Target, immunity protein 26 from Paenibacillaceae: MGISKKNRRKIIRQGKVFYWYVNPDYDDAGKIKVHILSEDKKFIVAYEIGQVSRMGKSPYLVVIGQEFNGYSLQRTGYIRAWTPAWDDFPATPLLVGKIIDWCYSEKQEIVLVDWKGELISGV

Starting minibinder, 87 residues: DDDDDDFIFFLIILRYRLNKLFEKVAKKYDKIKKKGKKLSPEATKFYSKLEKLFKGNLNDPGQIKKALKLLKSSEFSALLEELIRLQ

Computed backbone of the complex, before any changes:
């Protein structure tokens, strides 16, 4: 990410250093997204804040980097996966910690969605 | 080796940015469709080519290379001009 180090915050989780920052996405109606990356650059995700309050749509995370437990895709995968319904407004260190913990947690099911947030049908 | 890791990281970020670019194009096209407007046959055909390529999110370097070629083409410029005109 080409983001200035001045505008990012540091969090240490499970003995690993992560950086996070919040940007509005003016190309997407000003939606606010939190970005999290590990110091070793293997963990990279993006999450839109405030998804949980929306009717008819499950919240999802964009997984950009290599590390995401419970999904067997090759390291080149770029996926959008349903997340738990966190208290996701506003962006806080607590929310960031929950995102990190969930990404590394053992998961029984990973549900993938497209750029509209709609399920990717198999057959 | 450190050079391979840097190259892999570069590819991951490039893939992400290319996918975001396609999402912007797809959103613009979706908006003009909702207004009942249509792209020219040429732009429609080219958009379908982009859509097929991005279906797998560019999960290997060959797909990234193809995306870069298409996005540099005059056909892509023409598609963008139509999307702006029809918005």
């Amino acid at each position: 990410m080409g983001i200035s180090k001045k505008n990012r915050r540091k969090i240490i989780r499970q003995g690993k250093v992560f950086y996070w920052y919040v940007n509005p996405d003016y190309d997407d109606a000003g939606k606010i997204k939190v970005h999290i990356l590990s110091e070793d650059k293997k963990f990279i995700v993006a999450y839109e804040i405030g998804q949980v309050s929306r009717m008819g749509k499950s919240p999802y995370l964009v997984v950009i980097g290599q590390e995401f437990n419970g999904y067997s895709l090759q390291r080149t995968g770029y996926i959008r996966a349903w997340t738990p319904a966190w208290d996701d407004f506003p962006a806080t260190p607590l929310l960031v910690g929950k995102i990190i913990d969930w990404c590394y947690s053992e998961k029984q099911e990973i549900v993938l969605v497209d750029w509209k947030g709609e399920l990717i049908s198999g057959v | 080796d450190d050079d391979d890791d840097d190259f892999i990281f570069f590819l991951i970020i490039l893939r992400y940015r290319l996918n975001k670019l396609f999402e912007k194009v797809a959103k613009k096209y979706d908006k003009i469709k909702k207004k009942g407007k249509k792209l020219s046959p040429e732009a429609t055909k080219f958009y379908s080519k982009l859509e097929k390529l991005f279906k797998g999110n560019l999960n290997d370097p060959g797909q990234i290379k193809k995306a870069l070629k298409l996005l540099k083409s005059s056909e892509f410029s023409a598609l963008l001009e139509e999307l702006i005109r029809l918005q």

The site spans strands and loops of the target. Its Met1, Ile44, Ile64 and Tyr78 offer nonpolar surface, while its Trp115 and acidic Asp25, Asp27 and Asp28 meet a later stretch of the binder's first helix. That helix supplies most contacts, helped by a binder loop carrying Asn57 and Asn59.

All structures here, and all gains, losses and neutral effects, are computed rather than measured. Each mutant is built on the running best, initially the starting design.

## Mutant 1: p.Ile8Thr

The predicted effect of p.Ile8Thr on binding is neutral. Both isoleucine and threonine only graze target Gln66, suggesting a peripheral position. Binder Arg15 loses its hydrogen bond to the backbone of target Thr76, without evident cost. The starting design stays.

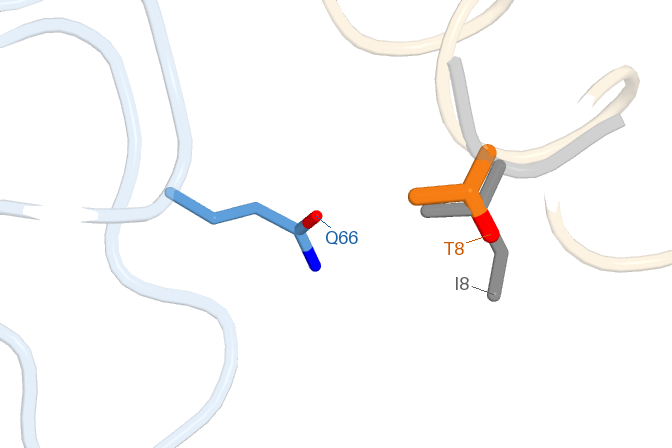
p.Ile8Thr beside target Gln66, with the old side chain gray, the new one orange and target residues blue. Throughout, dashed lines are the polar contacts of just the one model drawn; the text goes by what most predictions agree on, which may be fewer bonds.

## Mutant 2: p.Asp3Asn and p.Lys20Ser

With p.Asp3Asn and p.Lys20Ser, predicted affinity is higher than that of the running best. Binder position 3 has no lasting contact either way. Ser20 gives up lysine's salt bridge to target Asp25, while binder Tyr16 gains packing against target His35. The smaller side chain may let the helix settle differently, but neither substitution is tested alone. Both are carried forward.

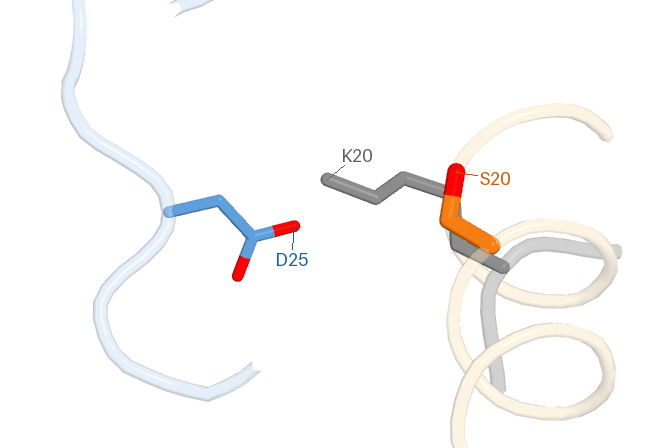
p.Lys20Ser with target Asp25.

## Mutant 3: p.Arg15Lys and p.Lys27Glu

Together, p.Arg15Lys and p.Lys27Glu are predicted to disfavor binding. Binder Arg15 had hydrogen-bonded to the backbone of target Gly77, and binder Lys27 had paired with target Asp28. The mutant cannot be placed reliably, so repulsion between the new glutamate and that aspartate is only a plausible contributor.

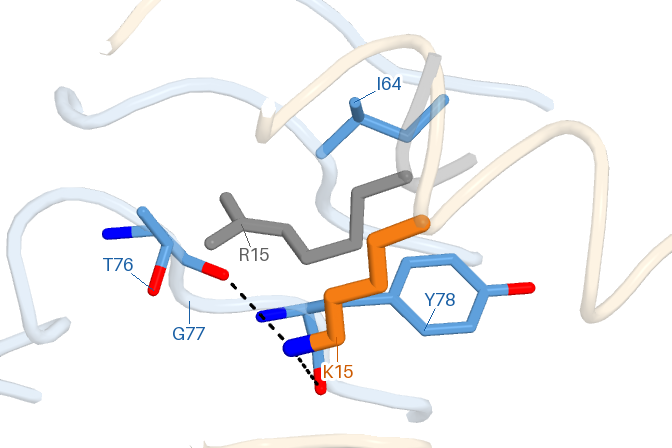
p.Arg15Lys with target Ile64, Thr76, Gly77 and Tyr78.

## Mutant 4: p.Asn19Leu and p.Lys28Arg

Upon p.Asn19Leu and p.Lys28Arg, the complex is expected to form far less readily. In the running best, binder Asn19 rests against target Tyr78, and binder Lys28 merely brushes target Asp27. Leucine may fit poorly beside the ring, but no dependable model shows which substitution is responsible.

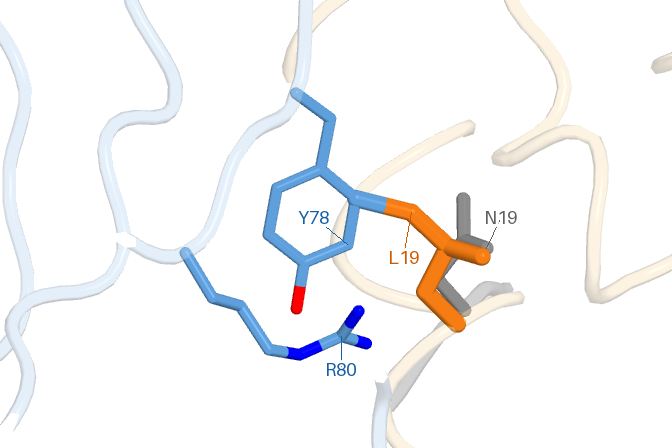
p.Asn19Leu with target Tyr78 and Arg80.

## Mutant 5: p.Ile13Asp and p.Asn57Gly

The computed effect of p.Ile13Asp with p.Asn57Gly is a large reduction in binding. Aspartate puts a charge where binder Ile13 met nonpolar target Met1, and glycine removes the side chain that hydrogen-bonded to the backbone of target Tyr78. Either could be costly, though the new arrangement is uncertain.

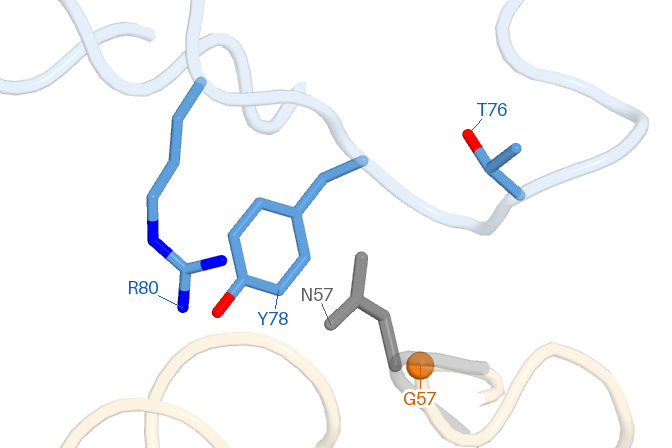
p.Asn57Gly, laid onto the earlier design's pose, with target Thr76, Tyr78 and Arg80.

## Mutant 6: p.Glu23Asp

The p.Glu23Asp mutant's predicted affinity is lower than that of the running best. The shorter acid still lies against target Trp115 and adds a salt bridge to target Arg80. These contacts do not explain the decline, and they caution against judging a design by one new ion pair.

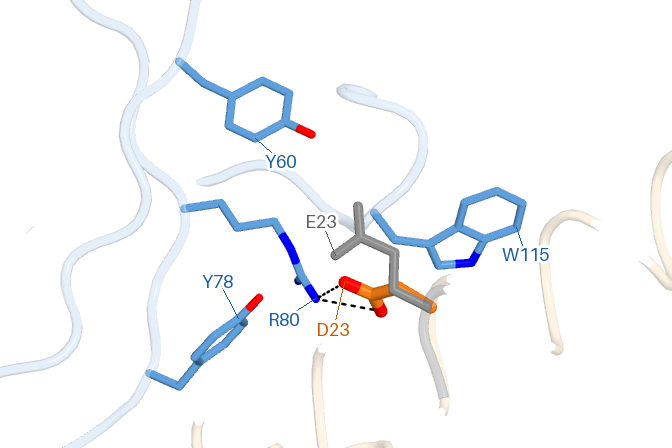
p.Glu23Asp with target Tyr60, Tyr78, Arg80 and Trp115.

## Mutant 7: p.Phe9Leu and p.Lys27Arg

Within the binding helix, p.Phe9Leu and p.Lys27Arg have a neutral influence on predicted binding. Leucine keeps phenylalanine's contact with target Lys41 but loses target Ile44. Arginine, like lysine, engages target Asp28 and Trp115. The substitutions could both be harmless or could cancel, and the pair is not kept.

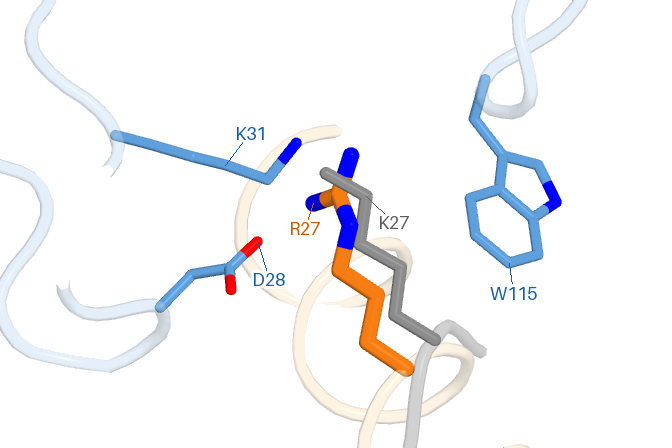
p.Lys27Arg with target Asp28, Lys31 and Trp115.

## Mutant 8: p.Asn19Trp and p.Lys27Tyr

With p.Asn19Trp and p.Lys27Tyr, the complex is predicted to form much less readily, and its geometry is unresolved. Bulky tryptophan may crowd target Tyr78, while uncharged tyrosine cannot preserve the salt bridge to target Asp28.

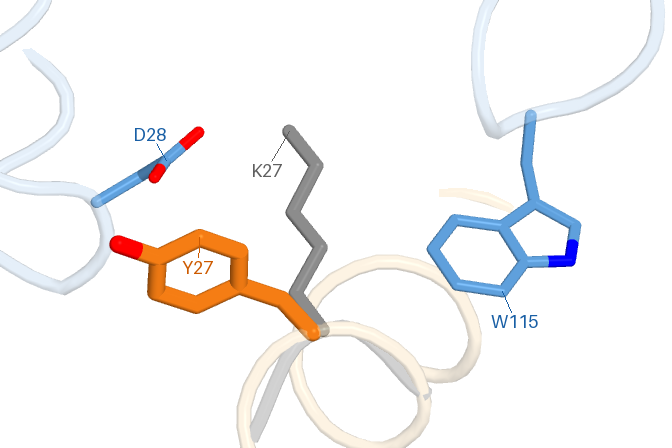
p.Lys27Tyr, laid onto the earlier design's pose, with target Asp28 and Trp115.

## Mutant 9: p.Tyr16Leu and p.Phe22Leu

The effect of p.Tyr16Leu and p.Phe22Leu is a steep reduction in predicted binding. Binder Tyr16 had nestled against target His35, Val62 and Ile64, whereas binder Phe22 only skimmed target Trp115. Losing the tyrosine ring seems the likelier cause, but there is no trustworthy mutant structure to check.

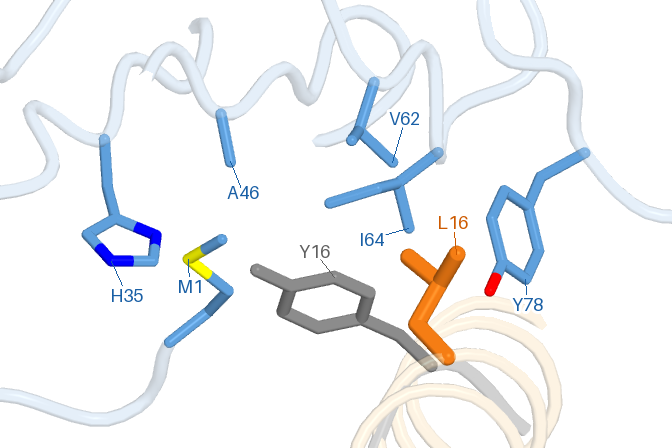
p.Tyr16Leu, laid onto the earlier design's pose, with target Met1, His35, Ala46, Val62, Ile64 and Tyr78.

## Mutant 10: p.Phe9Gly and p.Lys27Glu

The mutant carrying p.Phe9Gly and p.Lys27Glu has far lower computed affinity, with no reliable placement. Glycine removes the ring that covered target Lys41 and Ile44, and it tends to weaken helices. Glutamate again puts an acid where lysine paired with target Asp28, so both may contribute.

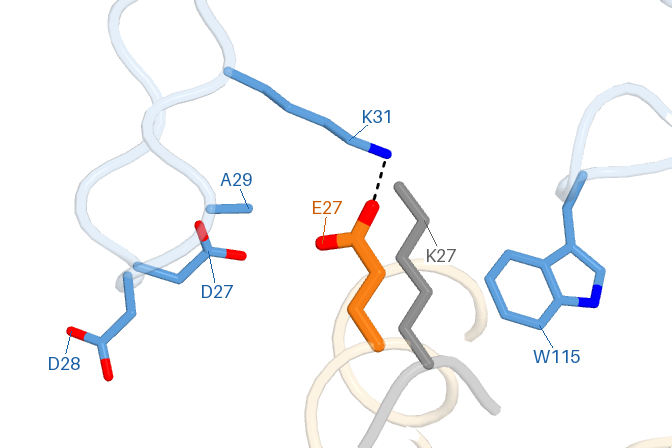
p.Lys27Glu with target Asp27, Asp28, Ala29, Lys31 and Trp115.

## Mutant 11: p.Arg15Gln and p.Asp30Val

Combined, p.Arg15Gln and p.Asp30Val are predicted to disfavor binding. Glutamine may be too short to reach the backbone of target Gly77 as arginine did. Binder Asp30 had only glancing contact with target Trp115 and Lys116. The mutant's placement is uncertain, leaving the cause open.

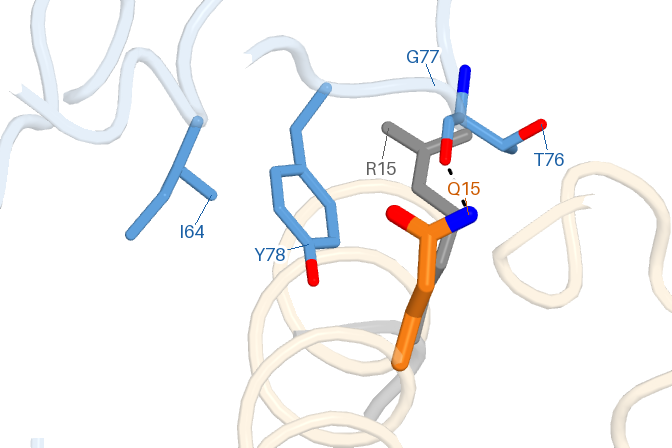
p.Arg15Gln with target Ile64, Thr76, Gly77 and Tyr78.

## Mutant 12: p.Lys27Arg

Upon p.Lys27Arg alone, the complex is expected to form far more readily. Arginine keeps the salt bridge to target Asp28 and the packing against target Trp115, and adds a hydrogen bond to that tryptophan's backbone. Its broad guanidinium group apparently serves both partners, despite nearby target Lys31. Binder Asn59 gains contact with target Tyr78, although binder Glu23 now sits near the like charge of target Asp28.

This becomes the running best. It differs from mutant 7 only in retaining binder Phe9, suggesting that leucine there cancelled arginine's benefit.

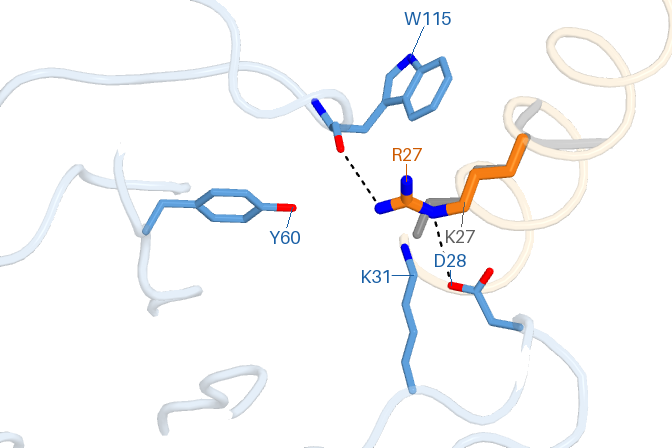
p.Lys27Arg with target Asp28, Lys31, Tyr60 and Trp115.

## Mutant 13: p.Ile8Gln and p.Arg27Tyr

The predicted effect of p.Ile8Gln and p.Arg27Tyr, judged against the new running best, is a large reduction in binding. Glutamine finds no stable partner. Tyrosine still leans on target Trp115 but loses arginine's salt bridge and hydrogen bond, probably the greater cost. Binder Ile12 also leaves target Gln66, and binder Arg15 shifts from target Ile64 and Tyr78 to Thr76.

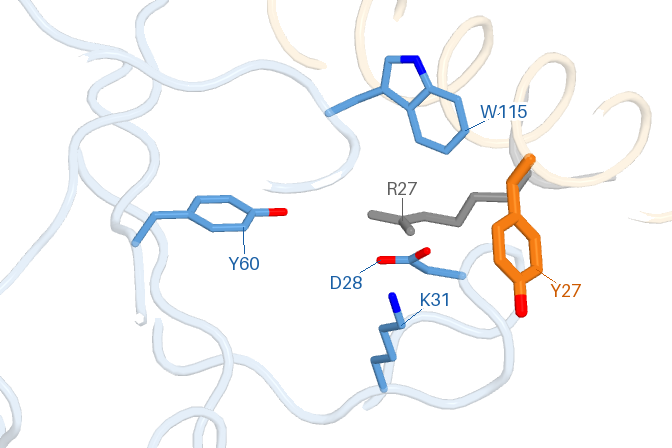
p.Arg27Tyr with target Asp28, Lys31, Tyr60 and Trp115.

## Mutant 14: p.Glu23Leu

The p.Glu23Leu mutant's modelled affinity is far lower. Leucine might seem attractive, since it removes a negative charge near target Asp28 and could pack against target Trp115. Yet no convincing complex emerges, and the earlier contacts do not reveal why glutamate matters.

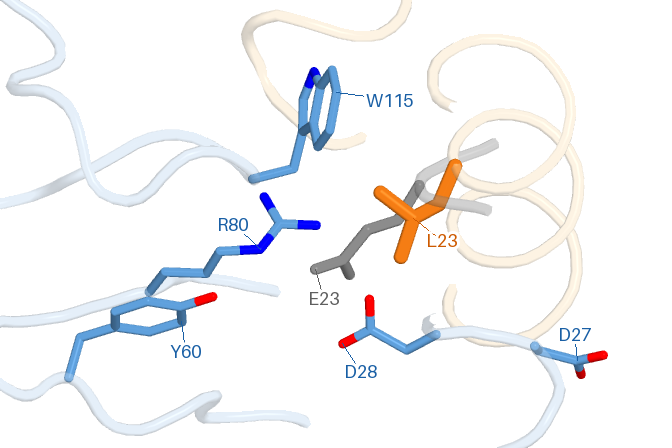
p.Glu23Leu with target Asp27, Asp28, Tyr60, Arg80 and Trp115.

## Mutant 15: p.Asn59Pro

In the binder's loop, p.Asn59Pro strongly disfavors predicted binding. Asparagine lay against target Gly77 and Tyr78 and hydrogen-bonded to the latter's backbone; proline touches target Thr76 instead. Binder Tyr16, Arg27 and Asn57 also lose hydrogen bonds, suggesting that rigid proline, which cannot donate one, disturbs the fit beyond the loop.

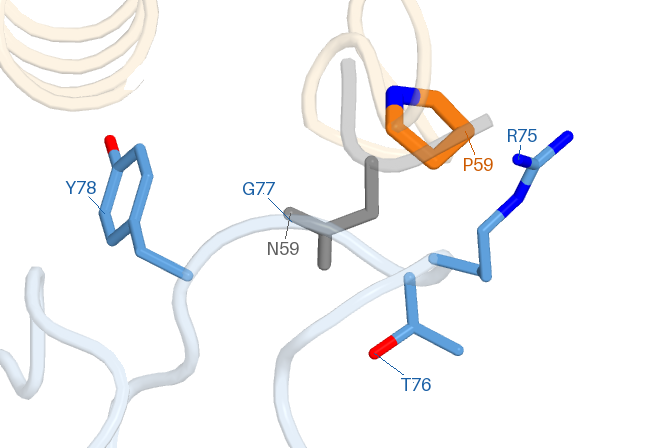
p.Asn59Pro with target Arg75, Thr76, Gly77 and Tyr78.

## Mutant 16: p.Asn57Gly

After p.Asn57Gly, the complex is predicted to form much less readily. Hydrogen bonds to target Arg80 and the backbone of target Tyr78 disappear, and glycine scarcely reaches that tyrosine. Binder Asn59 loses its packing too, so Asn57 probably helps hold the loop in place. This substitution could account for much of mutant 5's decline.

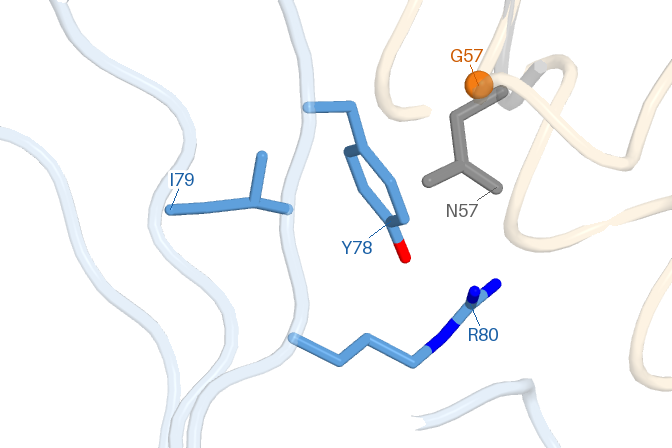
p.Asn57Gly with target Tyr78, Ile79 and Arg80.

## Mutant 17: p.Arg27Tyr

The computed effect of p.Arg27Tyr alone is a large reduction in binding. Tyrosine touches and hydrogen-bonds to target Asp28, but the salt bridge and the contacts with target Trp115 are gone. Here, as in mutant 13, tyrosine appears to serve only one of arginine's partners.

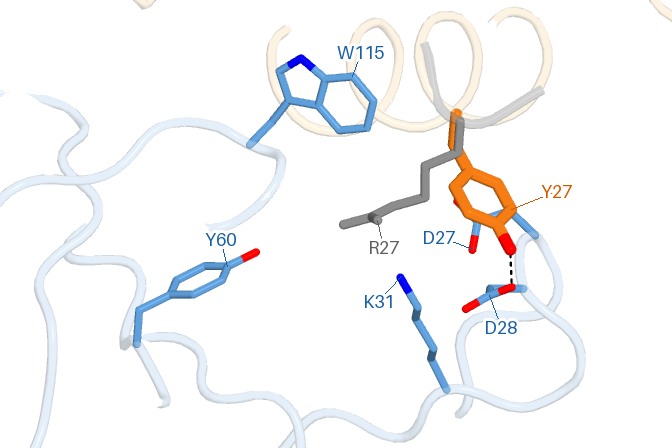
p.Arg27Tyr with target Asp27, Asp28, Lys31, Tyr60 and Trp115.

## What the predictions favor

The best design overall is mutant 12, carrying p.Asp3Asn, p.Lys20Ser and p.Lys27Arg. Its interface is confidently modelled, and it is predicted to bind far better than the starting design.

Final sequence: DDNDDDFIFFLIILRYRLNSLFEKVARKYDKIKKKGKKLSPEATKFYSKLEKLFKGNLNDPGQIKKALKLLKSSEFSALLEELIRLQ

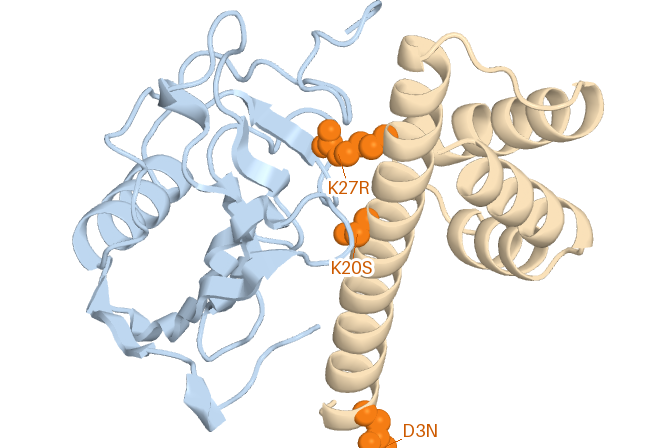
The final complex, with the target pale blue, the binder pale orange and side chains that differ from the start as orange spheres.

The predictions most clearly favor arginine at binder position 27, joining target Asp28 and Trp115, and asparagines at binder positions 57 and 59, gripping target Tyr78 and its backbone. They prefer glutamate to aspartate or leucine at binder position 23, for unclear reasons, and phenylalanine to leucine at position 9, against target Lys41 and Ile44.

Paired substitutions give weaker support for keeping the binder's nonpolar Ile13 by target Met1, its aromatic Tyr16 by target His35 and Ile64, its long Arg15 against the target backbone, and its compact Asn19 by target Tyr78. Binder Lys24 pairs with target Asp25 and Asp27 but is never varied.

The predictions argue against tyrosine, and probably an acid, at binder position 27, and against glycine at 57 or proline at 59. They favor side chains that combine packing with hydrogen bonding, while an extra salt bridge is no guarantee of a gain.